# Nanobody recognition of UPF0235 protein TALC_00141

Target, the archaeal UPF0235 protein TALC_00141: MELADVSRRKDGAVEVDVLVSPKASRSGIGGIDEWRKRLIVKVRAPPVEGKANKEVADVFSEVTGCRAAVTSGMTSHQKTVTITGDPDDICARLQKTL

Starting nanobody (both chains numbered sequentially): QVQLQESGGGLVQTGGSLRLSCKASGRTSDIVITAWSRQAPGKQREFVASIGGLLGITYYSGSVKGRFTVSRDNAKETVYLQMNDLKPEDSAVYYCAAMVRDPYDPGGNSKIYWGRGTQVTVSS

Predicted structure:
Amino acid sequence: MELADVSRRKDGAVEVDVLVSPKASRSGIGGIDEWRKRLIVKVRAPPVEGKANKEVADVFSEVTGCRAAVTSGMTSHQKTVTITGDPDDICARLQKTL
Amino acid sequence: QVQLQESGGGLVQTGGSLRLSCKASGRTSDIVITAWSRQAPGKQREFVASIGGLLGITYYSGSVKGRFTVSRDNAKETVYLQMNDLKPEDSAVYYCAAMVRDPYDPGGNSKIYWGRGTQVTVSS
């Protein structure tokens, strides 16, 4: 399963379907959950919606160098993150984490 | 909101070194990425280097990689740019920018704040 299976290119953005793994010892991208078809993101935050959403967005912003935000699934472990920028650059940087 | 103050610019000879500082004040705990950009007269502003606040990931432009190092001192709320082996083409106004997370946005949206810049002039 590839990055393209869990993401969508848009004009000036990439949307990524993620599965949040809360209360992790380290933040970061943890690979692809092939059964749920989502990119695993580990966060140290507890599953309190505001804290986890902030940390999820921060992980993607650091990895890509772009503005990122949770745009769907604000209260769910299954979220969509939107990353604003050049889709080619964003996907290339995300691919390096896999 | 966040305010950024650059310092450390000046005149230096080719091959010399400078260290720029970007001191942040305000809601500094919400800074996700701090970046350095530069603009020479008549040119577009270009990315130089960046460092993340959560994971510590660094990025460098090809023109400065190997010569410049970006680092953080969290206690001082300061990001540094160590510039070694400076060349005349490095002459520019250097700007600090911060990507800041809005803590009141449930989606985690962010804004970019810019400093006023510091002049670096490299003489031959």

All structures and effects described here are unverified predictions from a structural model, not measurements.

## 1. N109->Y and S110->P

The first variant modeled carried N109->Y and S110->P in the nanobody's CDR3, and it appeared to enhance binding greatly. N109 had only grazed the target, whereas tyrosine lay against target R67, A68, A69 and T82, probably because a broad ring suits this strand surface. P110 kept contact with target R67 and added a backbone hydrogen bond to it. This variant became the working design.

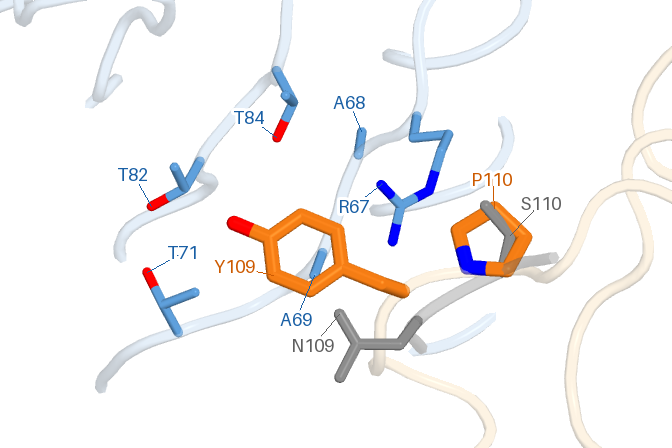
N109->Y and S110->P beside target R67, A68, A69 and T82, with old side chains gray, new ones orange and target residues blue. These views use one predicted model apiece and draw its polar contacts as dashes; the text follows the consensus of the predictions, so the two can differ.

## 2. L54->A and G107->L

Introducing L54->A in CDR2 and G107->L in CDR3 gave looser predicted binding. Alanine kept the backbone hydrogen bond to target E62 but lost leucine's packing against target S27, D58 and V59. L107 reached target N53 and M74, yet gave up glycine's backbone hydrogen bond with target V70. Neither mutation was kept.

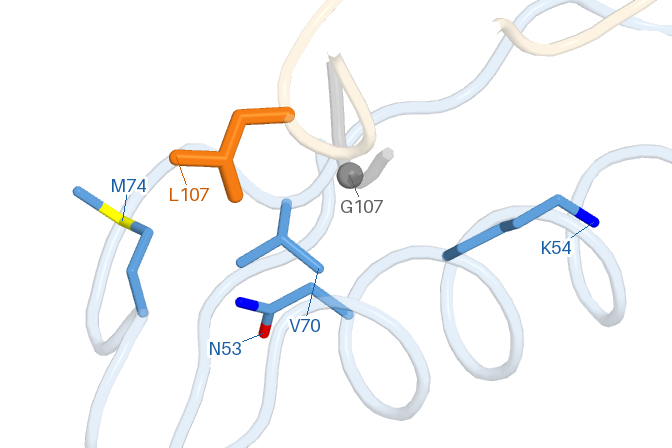
G107->L near target N53, V70 and M74.

## 3. R101->W and P106->E

Once R101->W and P106->E were made in CDR3, the predicted interaction was severely undermined, and the nanobody could not be placed reliably. R101 had formed a salt bridge with target D58 and hydrogen bonds to the backbone of target A57 and A68, while P106 had rested on target G50 and K54. Either substitution could have been responsible.

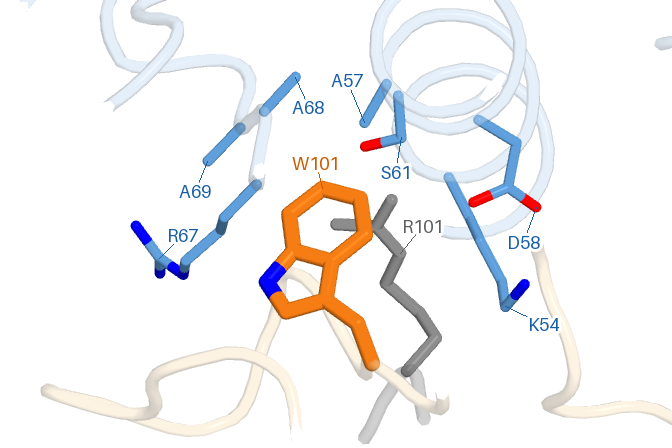
R101->W near target K54, A57, D58 and A68.

## 4. P106->N and G107->V

Modeling P106->N with G107->V suggested impaired binding. Asparagine stayed against target G50 and exchanged contact with target K54 for N53. Valine made only glancing contacts and, like leucine before it, lost the hydrogen bond with target V70. This stretch of CDR3 may need glycine's conformational freedom to meet the target strand.

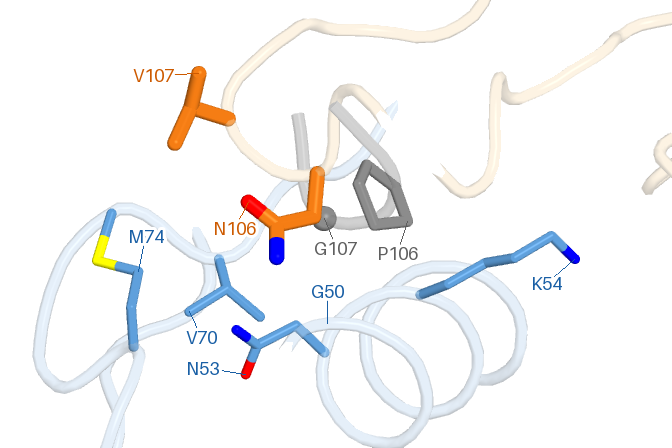
P106->N and G107->V near target G50, N53, K54 and V70.

## 5. L54->H and G107->W

With L54->H and G107->W introduced, predicted binding was much looser. The more polar histidine sat against target E62, leaving leucine's patch on target S27, D58 and V59. Tryptophan touched target M74, but the bond to target V70 was again absent.

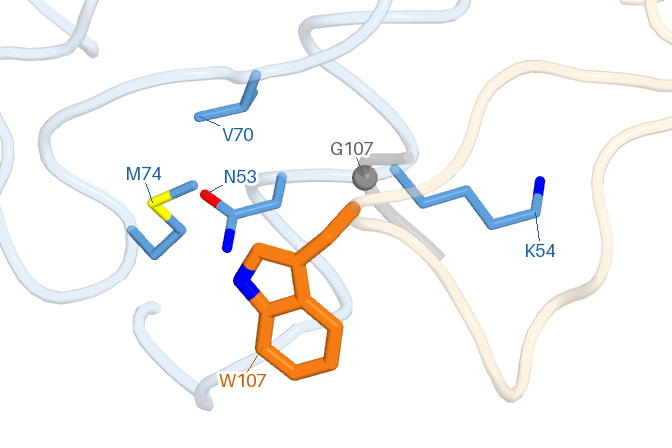
G107->W near target N53, V70 and M74.

## 6. Y59->E and M99->D

After Y59->E in CDR2 and M99->D in CDR3, the modeled interaction was greatly weakened, with no dependable binding geometry. Y59 had hydrogen-bonded to the backbone of target V63 and leaned on target R93, and M99 had covered target C66 and R67. Despite those arginines, carboxylates were presumably poor substitutes for large packing side chains.

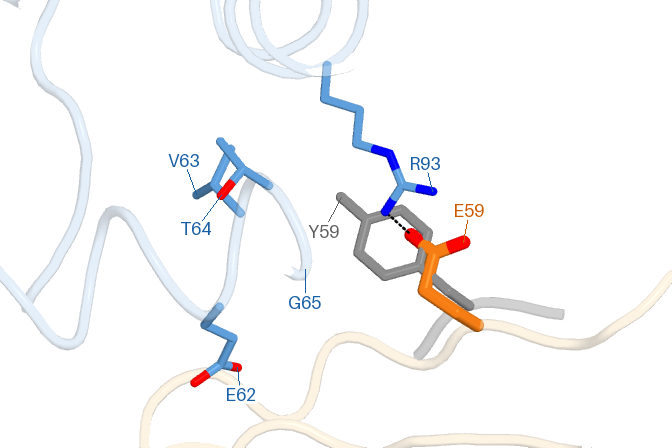
Y59->E near target V63 and R93.

## 7. I33->T and Y109->V

The pairing of I33->T in CDR1 with Y109->V in CDR3 appeared to impair modeled binding severely. I33 had fitted against target S61, E62 and G65, and Y109 had spanned the strand surface. Both smaller replacements merely brushed the target, and a new contact between nanobody I112 and target R67 evidently did not compensate.

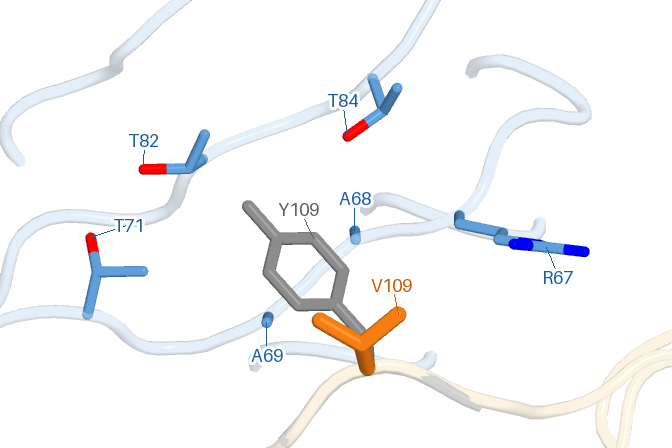
Y109->V near target R67, A68, A69 and T82.

## 8. L54->K and I57->V

Introducing L54->K and I57->V in CDR2 loosened predicted binding. The new lysine lost leucine's packing and lay close to the target's own K54, a likely source of repulsion. Valine, shorter than isoleucine, scarcely reached target E62 and V63. The working design stayed as it was.

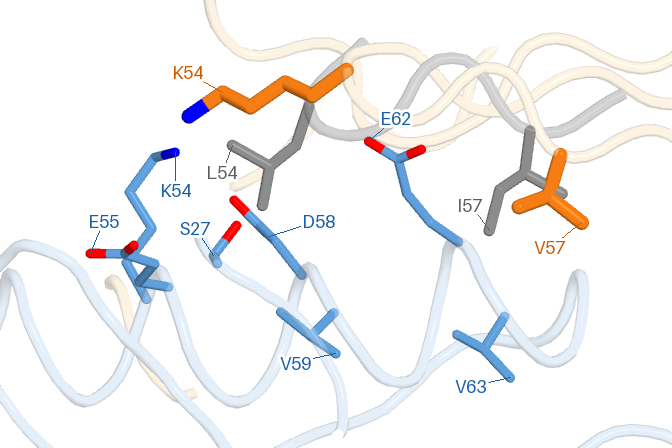
L54->K and I57->V near target S27, K54, D58, E62 and V63.

## 9. G53->S and T58->I

Once G53->S and T58->I were made in CDR2, the predicted interaction was strengthened. Serine preserved glycine's backbone hydrogen bond to target E62, and nanobody position 58 had no persistent target contact before or after. The contacts therefore did not explain the gain. Both mutations entered the working design.

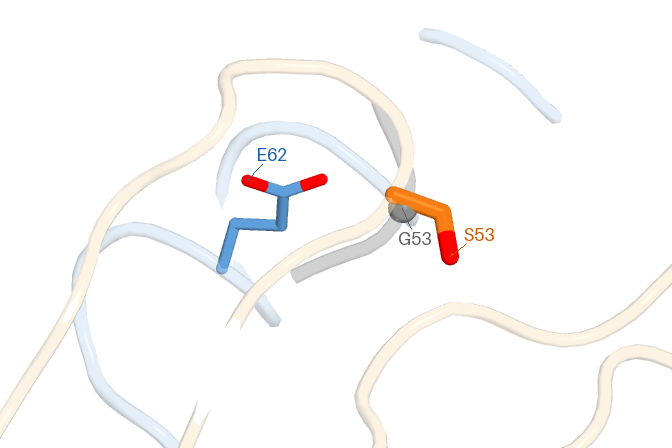
G53->S beside target E62.

## 10. L55->T and Y109->I

A variant with L55->T in CDR2 and Y109->I in CDR3 was modeled, and it appeared to bind far more weakly. Threonine added a hydrogen bond to target E62 but lost leucine's contacts with target S27 and V59. Isoleucine retained only target R67 from the tyrosine's footprint, which by then included A68, A69 and T84. The extra polar bond seemed not to repay the lost packing.

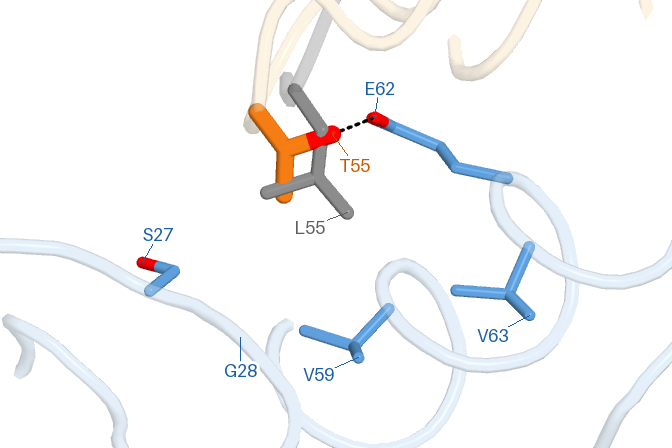
L55->T near target S27, V59 and E62.

## 11. D30->W and R101->W

When D30->W in CDR1 and R101->W in CDR3 were introduced, much looser binding was predicted. Nanobody position 30 remained marginal, just brushing target K54. W101 lay against target K54, A57, A68 and A69 but lacked arginine's salt bridge and hydrogen bonds. Nanobody G107 also lost its bond with target V70, suggesting that the bulky ring disturbed the loop.

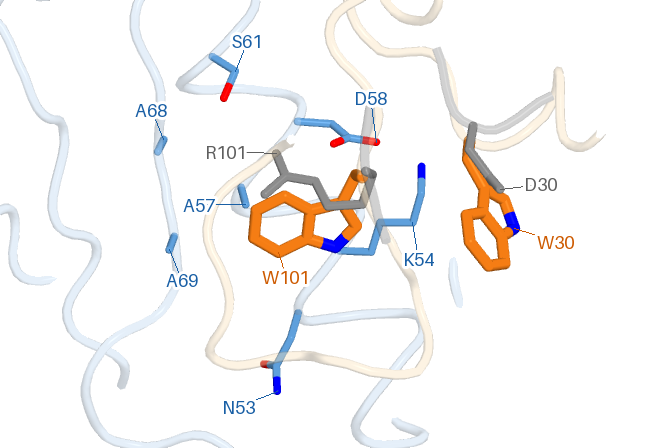
R101->W and D30->W near target K54, A57, D58 and A68.

## 12. V100->A and R101->D

With V100->A and R101->D made in CDR3, the modeled interaction was strengthened. Nanobody position 100 had no lasting target contact in either form. Aspartate gave up arginine's hydrogen bonds and its salt bridge with target D58, pairing instead with target K54 despite the like charge of D58 nearby. This helix apparently offers a partner for either charge, although the effect could not be separated from that of V100->A. Both mutations were carried forward.

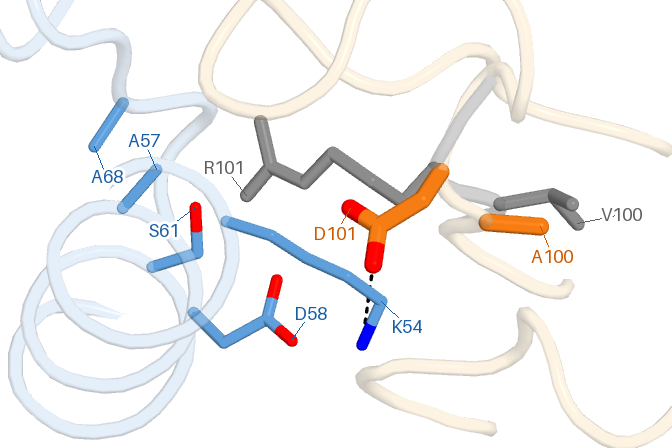
R101->D and V100->A near target K54, A57 and D58.

## 13. G52->N and D101->L

Modeling G52->N in CDR2 with D101->L in CDR3 suggested severely impaired binding, and no reliable arrangement emerged. Leucine could not reproduce aspartate's salt bridge with target K54. G52 had only skimmed target E62, but adding a side chain there may have crowded CDR2.

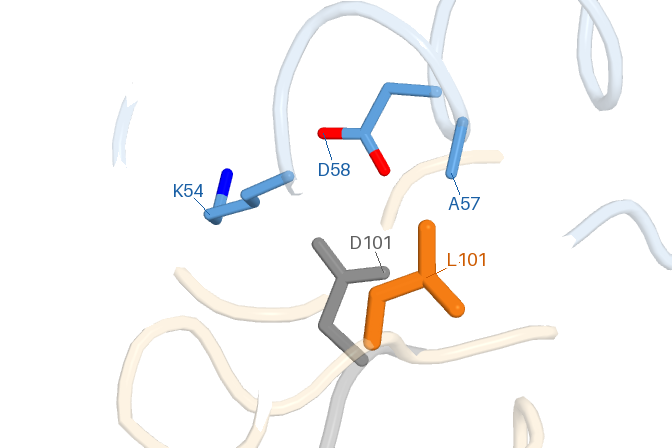
D101->L, laid onto the earlier design's pose, near target K54, A57 and D58.

## 14. Y109->N and P110->S

Introducing Y109->N and P110->S, which restored the starting CDR3 residues at these positions, gave far looser predicted binding. Asparagine hardly touched target R67 and left the strand uncovered. Serine kept the backbone hydrogen bond to that arginine but lost proline's packing. Nanobody P106, G107 and I112 also lost contacts, so the tyrosine and proline together probably steadied the loop.

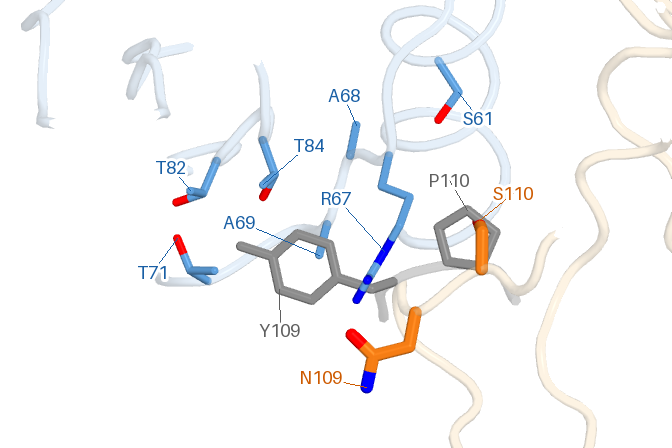
Y109->N and P110->S near target R67, A68, A69 and T84.

## 15. L54->F and G107->E

Once L54->F in CDR2 and G107->E in CDR3 were made, the predicted interaction was greatly undermined. Phenylalanine kept the backbone bond to target E62 but none of leucine's packing, suggesting that shape mattered as well as hydrophobicity. Glutamate touched target G50 and hydrogen-bonded to target N53, while forfeiting the bond with target V70.

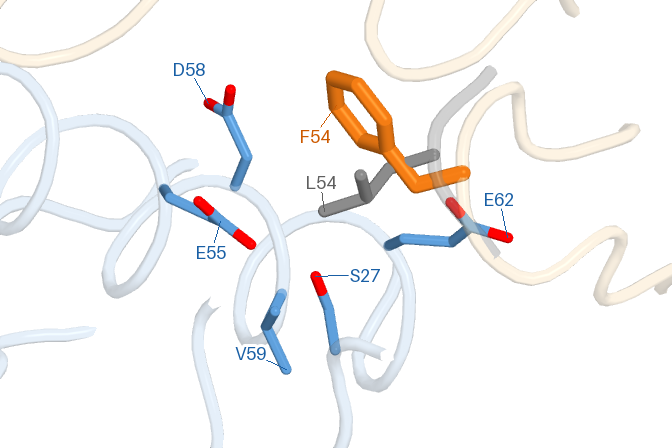
L54->F near target S27, D58, V59 and E62.

## 16. V32->Y and G108->F

The combination of V32->Y in CDR1 and G108->F in CDR3 appeared to impair binding severely in the model, leaving the nanobody's position uncertain. V32 had rested on target D58, and G108 had lightly touched target A68 and A69. One or both sites may have lacked room for a ring.

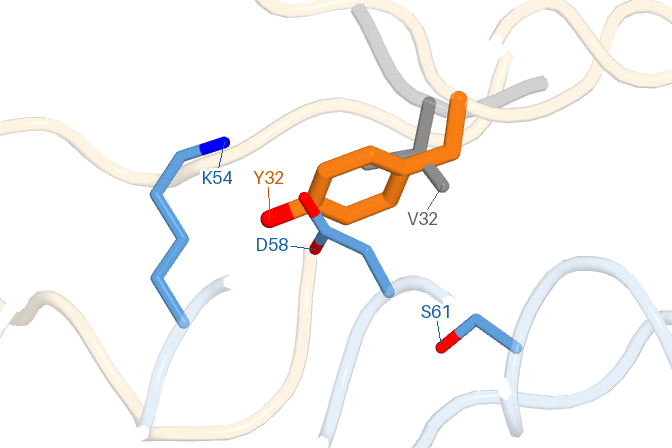
V32->Y near target K54, D58 and S61.

## 17. M99->F and P106->D

With M99->F and P106->D introduced in CDR3, predicted binding was much looser, and no trustworthy complex was obtained. A rigid ring replaced the flexible methionine on target C66 and R67, and a charged group replaced the proline on target G50. Their separate effects could not be resolved.

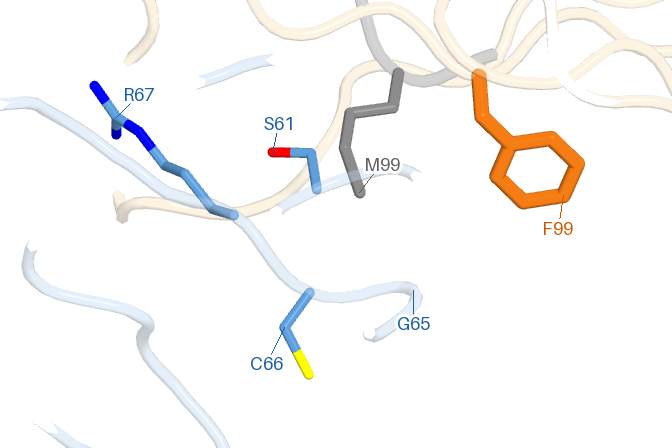
M99->F near target G65, C66 and R67.

## The resulting design

The best design overall was variant 12, which carried G53->S, T58->I, V100->A, R101->D, N109->Y and S110->P. Its interface was modeled with confidence, and its predicted binding was far better than that of the starting nanobody.

Final sequence: QVQLQESGGGLVQTGGSLRLSCKASGRTSDIVITAWSRQAPGKQREFVASIGSLLGIIYYSGSVKGRFTVSRDNAKETVYLQMNDLKPEDSAVYYCAAMADDPYDPGGYPKIYWGRGTQVTVSS

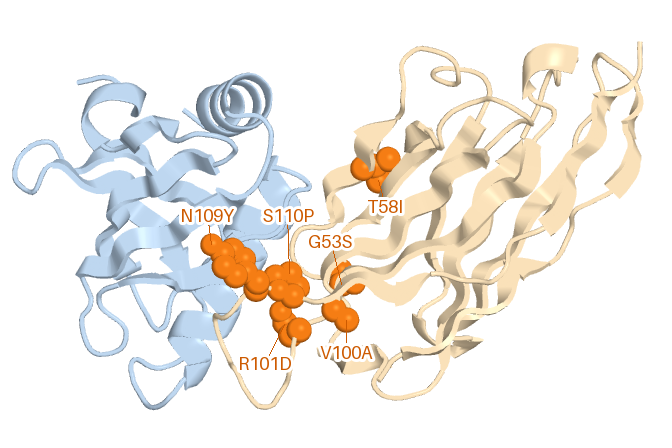
The whole final complex, with the target pale blue, the nanobody pale orange and side chains that differ from the start as orange spheres.

## What the target wants from a binder

Because mutations came in pairs, preferences at single positions remain inferences. In CDR3, the predictions favor a broad aromatic side chain at 109 over target R67, A68 and A69, with proline at 110. They favor glycine at 107, since every replacement lost the backbone bond with target V70, along with proline at 106 and methionine at 99. Position 101 seems to suit a charged residue, either aspartate for target K54 or arginine for target D58.

Along the target helix, the predictions favor CDR2 backbone hydrogen bonds to target E62, surrounded by the nanobody's aliphatic L54, L55 and I57. Nanobody Y59 reaches target V63 and R93, while V32 and I33 add compact packing from CDR1.

The predictions argue against shrinking the packing side chains or making them polar, placing hydrophobic residues at 101, and adding bulk at 32, 52, 107 or 108. New contacts generally did not make up for losing close packing or the backbone bond to the target strand.